# Substitutions in a minibinder against ribulose-phosphate 3-epimerase

The starting design is a 90-residue minibinder that sets three helices against bacterial ribulose-phosphate 3-epimerase. All structures and binding effects described here are computed, with no experimental measurement behind them.

Target sequence: MNFNLPALAPSILSANFTNLEADIKAILEGGANWIHCDVMDGHFVPNITFGPGIIKQVSKIAPDAFIDTHLMIEKPDQYIDNFVEAGSELISVHFEACTHLHRSIQKIKSHGVMAGVAINPATSIYNIEPILEYIDMVVVMSVNPGFGGQSFIESSYDRLQELADIRESEGHGFLIQVDGGVNLKNIKKIAEAGADVLVSGNSVFSAKDIPARVTELQSLMS

Starting design: GELTPEEIREALGRIGQYIEEANPYFQEAHALAQAGESPEKAARREELMEELGEITDKLYLGDPDLAEDAEYLEQMYDVIKEIYEVMAAQ

Predicted starting complex, target first:
Amino acid sequence: MNFNLPALAPSILSANFTNLEADIKAILEGGANWIHCDVMDGHFVPNITFGPGIIKQVSKIAPDAFIDTHLMIEKPDQYIDNFVEAGSELISVHFEACTHLHRSIQKIKSHGVMAGVAINPATSIYNIEPILEYIDMVVVMSVNPGFGGQSFIESSYDRLQELADIRESEGHGFLIQVDGGVNLKNIKKIAEAGADVLVSGNSVFSAKDIPARVTELQSLMS
Amino acid sequence: GELTPEEIREALGRIGQYIEEANPYFQEAHALAQAGESPEKAARREELMEELGEITDKLYLGDPDLAEDAEYLEQMYDVIKEIYEVMAAQ
């Protein structure tokens, strides 16, 4: 699969659910091709969002967009099949939630779906280094997952660069995603640090002109 | 079941409303627990978290029907409010 990188991935958690179709069409009009779906269970993080039903609806509204599903849930293995059936095209699980991470990754990939691994701000990149050859994406959390109102954690710049260096030196092909605190002021520096996919929620959906905001954010990433 | 466009918009609106209304209570309950809790509060919170997990299983393992999802989230909201009330009680 060929992506135009770096790519903006608007997070629908910040969308207006009473008018979800319009919000999704607006980000597509602005040139976004990724749609980020944050799933939270109230156990792994102290927030609850939604399940496969929302993802199925997103897939129906935007059949040509890439559906990027981020599972912030405990024991994700038992739910992977349902998220695949709903239309997820990439599924990221948290290292911290998977006792048997290699098995979890193989389960995702067995469906022909891209597999990602997310790491919390305090989790060392070395903890996931052995899995890097098996995955399609690393998600660098640049805020603590599931906590609102957080600013981008500055040490994330170095973590992005470190992953990019490891990828080059070891010959891996994974994408580097950053999730949390991405806005107009920092998106250029984040992309320059090595991020391939940049998740942004409120900065996109709170704009009065969503298509123009998507275009603006994407222009800053180049 | 296949929903009409109107039923989809109504279910989506309910889902968004419960997400928006529930999470501040859940965040506050979490902060209160981190600041300290009695063994009795911890035990009750754990029971409610187990109940929450049972509803979450229905949401994640069920048929992806938006109307049913909205009902499960409403049930979750009730549990979250009770967790908050336990944690906020003196």

The binder's first helix runs from the target's Phe17 and Leu20, along a loop spanning Asp41 to Gly51, to Phe147. The second helix meets the same loop and reaches the target helix bearing Tyr79, Asn82 and Phe83. The third touches the target at Ile48 and around Ile54.

Each mutant is compared with the reference, the best design so far, which is initially the starting design.

## I15G

Binder Ile15, in the first helix, rests against target Phe17 and Ile54. With glycine in its place, predicted affinity falls sharply. Gly15 makes no lasting contact, and binder Leu66 leaves target Gly53. Lost hydrophobic packing and glycine's low helix propensity probably both contribute.

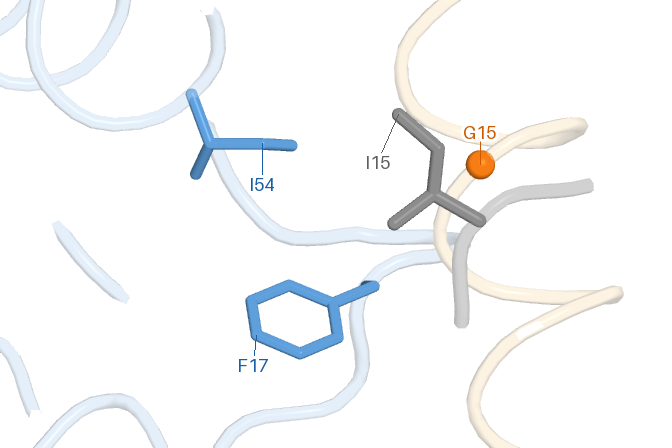
I15G, with the old side chain in gray, the new residue in orange and target Phe17 and Ile54 in blue. The close-ups each come from a single predicted structure, whose polar contacts are dashed; the text goes by what most predictions agree on, which may be fewer bonds.

## F26H

Histidine replaces binder Phe26, a first-helix residue lying against target Gly42, Pro46 and Asn47. The substitution is predicted to be tolerated, ranking about level, and the reference stays. His26 keeps the Gly42 and Pro46 contacts, suggesting that a smaller ring covers this loop adequately.

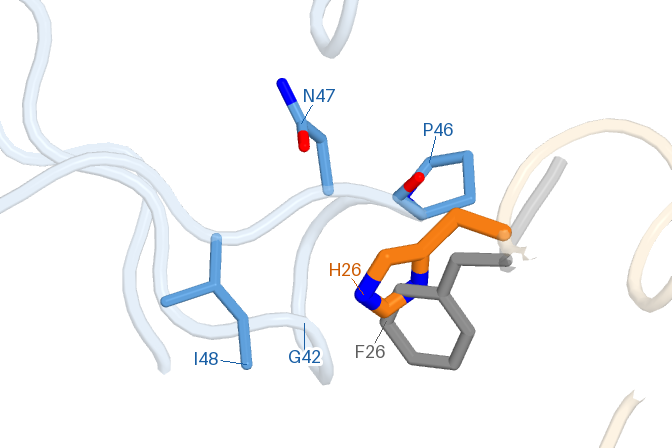
F26H beside target Gly42, Pro46, Asn47 and Ile48.

## Y60F

Binder Tyr60, in the second helix, sits among target Val39, Asp41, Gly51, Ile73, Tyr79 and Phe83. Its hydroxyl hydrogen-bonds to the target's Met40 backbone, and its own backbone bonds to Asn82. Phenylalanine removes only the hydroxyl.

This mutant ranks far worse. The binder shifts, Phe60 merely grazes the target, and binder Ile15 loses its packing. A ring without its polar tip may seat poorly here.

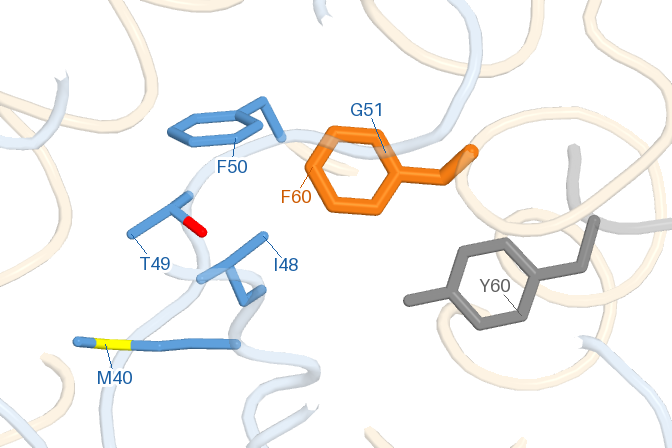
Y60F near target Met40, Phe50 and Gly51, with the old binder superimposed on the new pose.

## M76V

In the third helix, binder Met76 touches target Ile48. Changing it to valine is predicted to weaken binding greatly. Val76 has no stable contact with the target, probably because its short, branched side chain cannot span the gap.

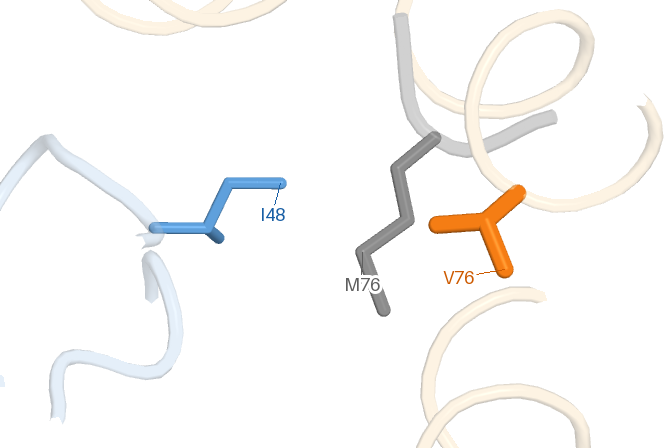
M76V with target Ile48.

## N23I

Binder Asn23, in the first helix, lies against target Asn47 and hydrogen-bonds to the backbone of Ile48. Isoleucine here is predicted to be severely damaging, and no reliable binding arrangement emerges. A likely cause is that a hydrocarbon side chain leaves the target backbone without its polar partner.

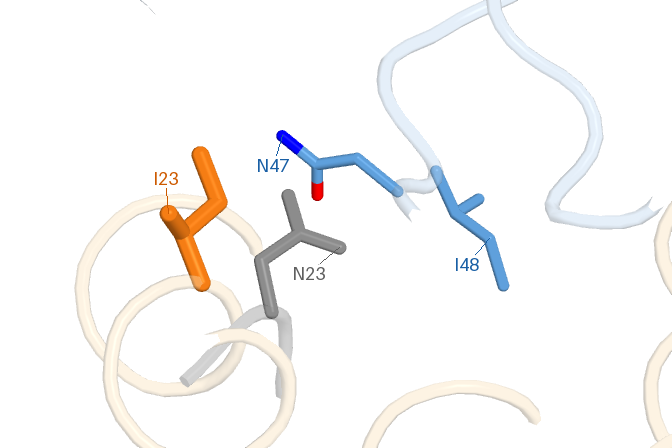
N23I beside target Asn47 and Ile48.

## F26K

Lysine takes the place of binder Phe26 over target Gly42, Pro46 and Asn47. Predicted affinity falls steeply, and the binder cannot be placed with confidence. Since histidine is tolerated, the trouble probably lies in burying a full charge on a flexible chain.

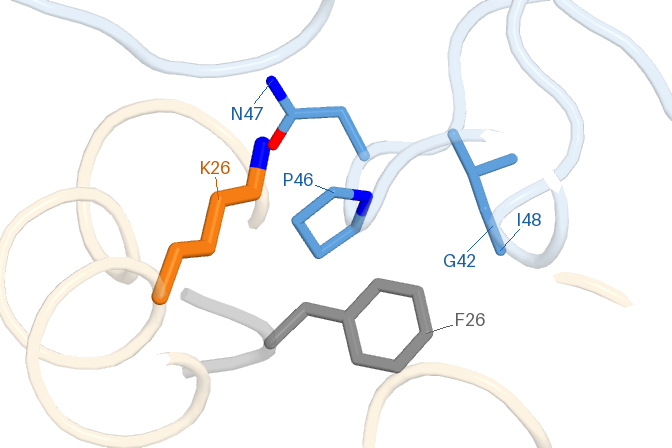
F26K overlaid on the reference pose, near target Gly42, Pro46, Asn47 and Ile48.

## G16M

Binder Gly16, in the first helix, only brushes target Phe17. Introducing methionine is predicted to diminish binding substantially. Met16 does pack against Phe17, but the binder moves: its Ile15 leaves target Phe17 and Ile54, and its Leu12 leaves target Leu20. The added bulk seems to displace existing packing, at a cost that new contacts elsewhere do not repay.

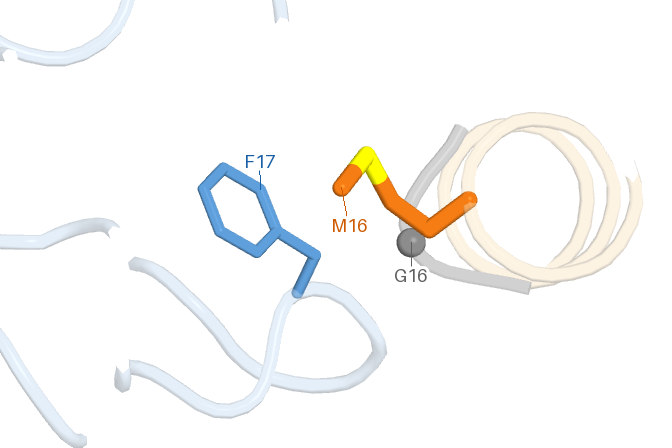
G16M with target Phe17.

## N23L

Leucine, similar in shape to asparagine, replaces binder Asn23, the partner of target Asn47 and the Ile48 backbone. The mutant ranks much worse and has no dependable bound position. Together with N23I, this suggests that the amide's hydrogen bonding matters more than its shape.

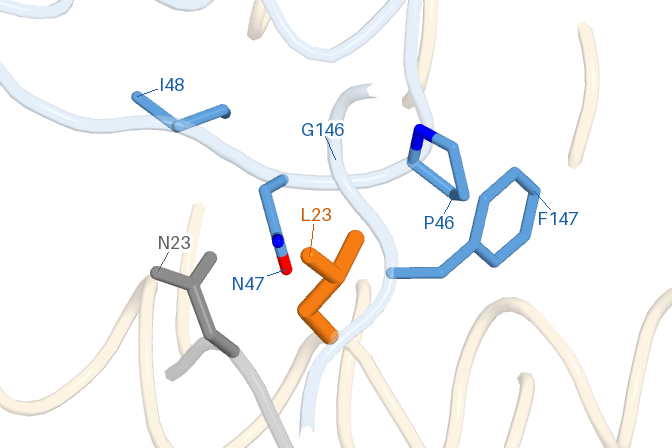
N23L overlaid on the reference pose, near target Asn47, Ile48 and Phe147.

## Y60D

Aspartate replaces binder Tyr60 in the pocket that includes target Val39, Asp41, Ile73 and Phe83. Predicted affinity falls by a wide margin. Asp60 retains only the packing against target Tyr79 and the backbone bond to Asn82. It is probably too short and too charged for this largely hydrophobic pocket.

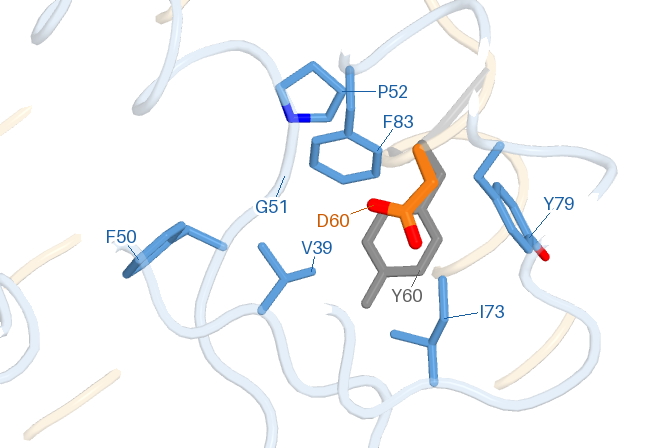
Y60D among target Val39, Ile73, Tyr79 and Phe83.

## H30F

Binder His30, late in the first helix, rests on target Pro46 and Phe147. Exchanging it for phenylalanine is predicted to weaken binding severely, leaving the binder's placement uncertain. Histidine's smaller size or its polarity may matter, but there are no reliable new contacts to settle the question.

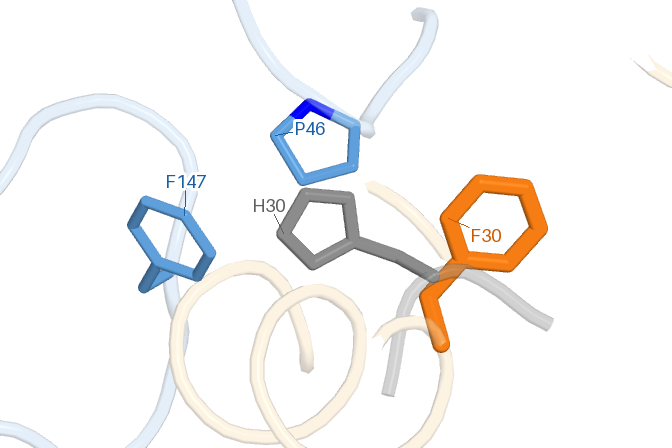
H30F overlaid on the reference pose, with target Pro46 and Phe147.

## Y60V

Valine is substituted for binder Tyr60, which reaches past target Tyr79 and Phe83 to the Met40 backbone. The change is predicted to be highly damaging, and it yields no convincing complex. Valine probably leaves the pocket unfilled, and its branching near the backbone suits a helix poorly.

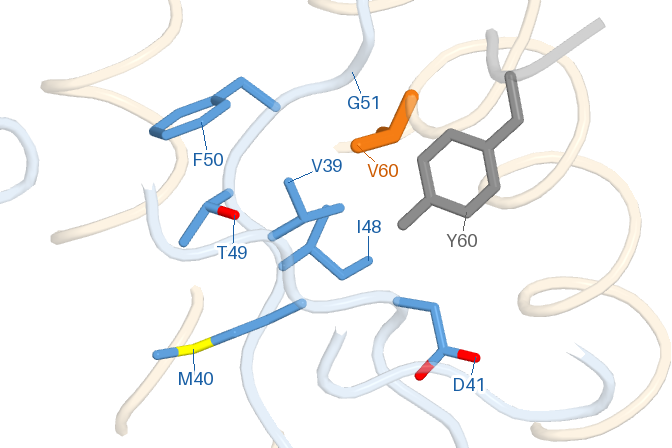
Y60V overlaid on the reference pose, near target Val39, Met40, Asp41 and Gly51.

## Q27K

Binder Gln27, in the first helix, hydrogen-bonds to target Asn47 and to the backbones of Pro46 and Gly146. With lysine here, the design ranks far worse and finds no well-defined fit. Glutamine both donates and accepts hydrogen bonds, whereas charged lysine only donates, which may break this network.

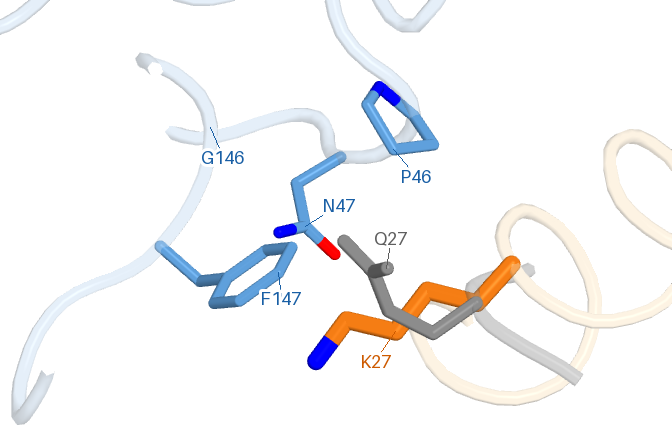
Q27K beside target Pro46, Asn47, Gly146 and Phe147.

## L61M

Binder Leu61, in the second helix, leans on target Tyr79 while its backbone hydrogen-bonds to Asn82. With methionine at this position, predicted affinity rises, and L61M becomes the reference.

Met61 keeps the same partners, so the contacts do not explain the gain, although an unbranched chain may fit the tyrosine ring more easily. Some first-helix contacts also differ in this new reference.

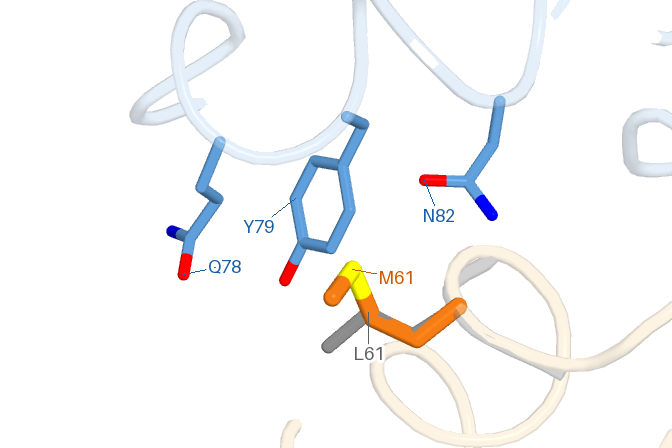
L61M beside target Gln78, Tyr79 and Asn82.

## Y60M

Methionine now replaces binder Tyr60, which still fills its pocket and bonds to the target's Met40 backbone. Predicted affinity is about unchanged, and the reference keeps tyrosine. Met60 contacts target Val39, Asp41, Tyr79 and Phe83, while binder Leu59 picks up target Phe50. The Met40 bond is thus dispensable in this mutant, perhaps because a long, flexible hydrophobic chain can mold itself to the pocket.

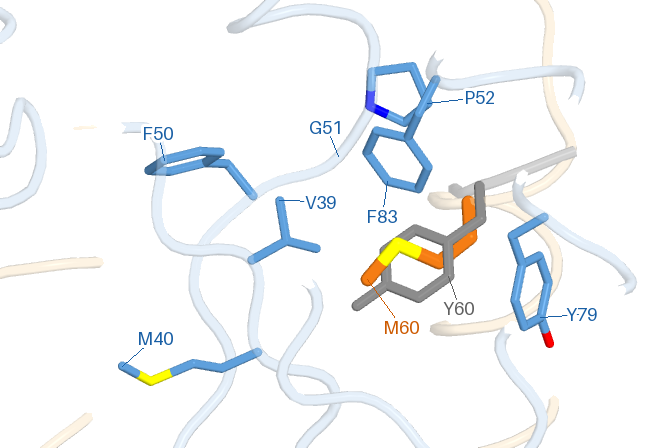
Y60M among target Val39, Met40, Tyr79 and Phe83.

## M76L

Leucine is tried in place of binder Met76, the neighbor of target Ile48. This is predicted to diminish binding greatly. Leu76 fails to stay in contact, and the first helix gains some interactions while losing others. As with valine, hydrophobicity without methionine's reach appears insufficient.

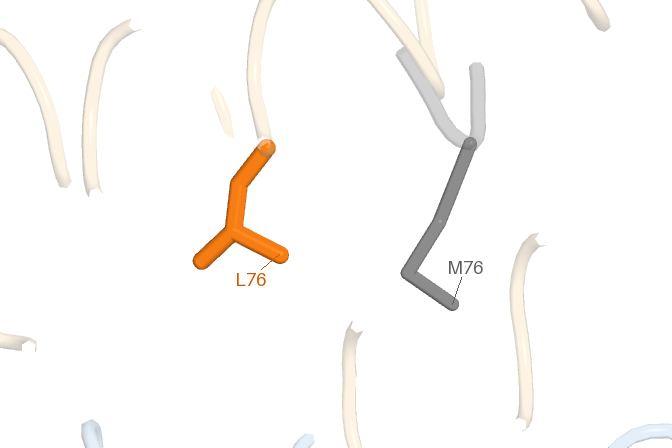
M76L, with the old binder superimposed on the new pose and no target residue near enough to draw.

## Y60F on the L61M background

Phenylalanine again removes the hydroxyl linking binder Tyr60 to target Met40, this time with binder Met61 alongside. The mutant ranks far worse than the reference. Phe60 keeps the pocket contacts but lacks the Met40 bond, and first-helix contacts rearrange. Given the tolerance of Y60M, a plausible reading is that a rigid ring needs the hydroxyl here, whereas a flexible chain can adapt.

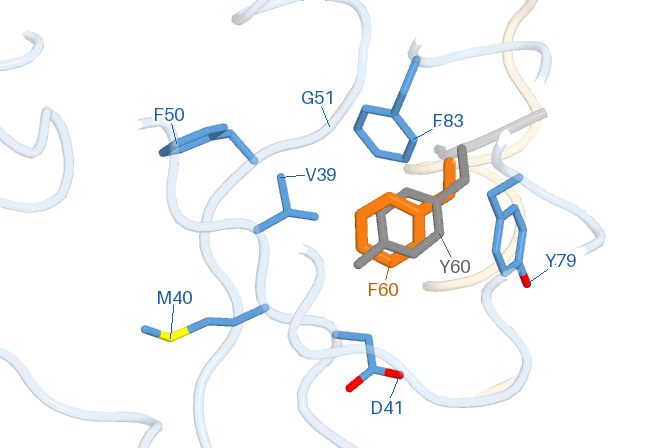
Y60F among target Val39, Met40, Asp41, Tyr79 and Phe83.

## I19L

In the current reference, binder Ile19 in the first helix touches target Leu13. Its isomer leucine is predicted to be tolerated, with no clear gain, and is not carried forward. Leu19 contacts target Phe17 and Thr49 instead, apparently an even trade of packing.

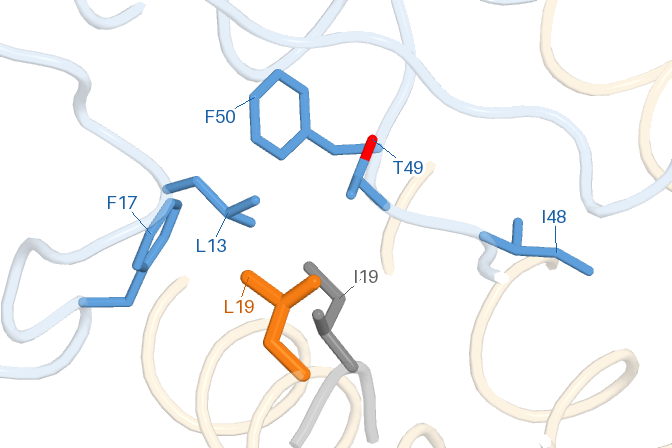
I19L near target Leu13, Phe17 and Thr49.

## F26L

Leucine replaces binder Phe26, which in this reference covers target Gly42, Pro46, Asn47 and Ile48. The substitution is predicted to strengthen binding and is kept.

Leu26 touches only Pro46 and Asn47 of the target. Nearby, hydrogen bonds present at the start but absent in the L61M reference return: binder Asn23 to the target's Ile48 backbone, and binder Gln27 to target Asn47. Farther away, binder Tyr60 gains target Pro52 but loses its bond to Asn82, and binder Asp69 loses a bond to the target's Gly53 backbone. A compact nonpolar side chain may let its polar neighbors settle better against the loop.

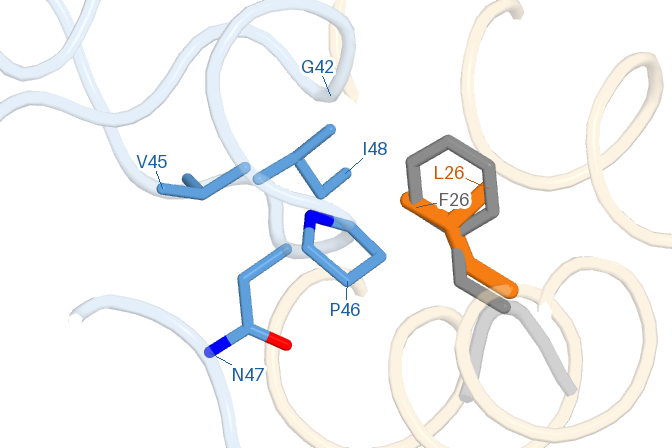
F26L beside target Gly42, Val45, Pro46, Asn47 and Ile48.

## F26L/L61M

The best design overall is F26L/L61M. It ranks far better than the starting design, and its interface is predicted with confidence.

Final design: GELTPEEIREALGRIGQYIEEANPYLQEAHALAQAGESPEKAARREELMEELGEITDKLYMGDPDLAEDAEYLEQMYDVIKEIYEVMAAQ

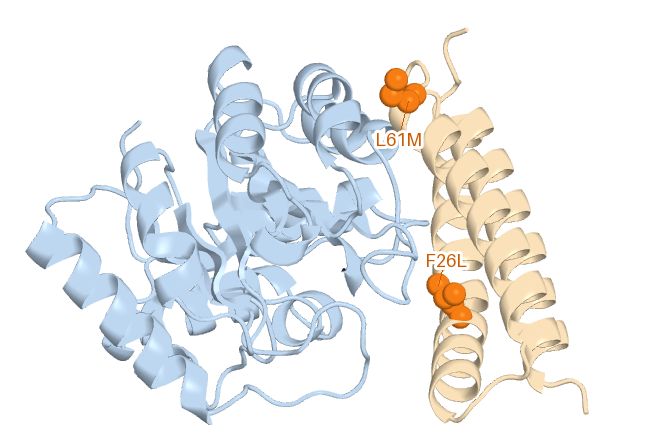
The final complex, with the target in pale blue, the binder in pale orange and the F26L/L61M side chains as orange spheres.

## What the target wants from a binder

Along the target loop around Pro46 to Ile48, the predictions favor hydrogen-bonding amides at binder positions 23 and 27, with histidine at 30. Position 26 prefers an uncharged side chain, and leucine ranks best. Aliphatic residues at 23, lysine at 26 or 27, and phenylalanine at 30 are disfavored.

In the pocket by target Val39, Tyr79 and Phe83, the predictions favor tyrosine or methionine at binder position 60 over phenylalanine, valine or aspartate. Beside it, methionine at 61 is preferred to leucine against target Tyr79.

The remaining hydrophobic contacts appear to depend on reach and clearance. The predictions favor keeping binder Ile15 against target Phe17 and Ile54, and binder Met76 against target Ile48, while position 19 accepts isoleucine or leucine. They argue against removing the side chain at 15, shortening it at 76, or adding bulk at 16.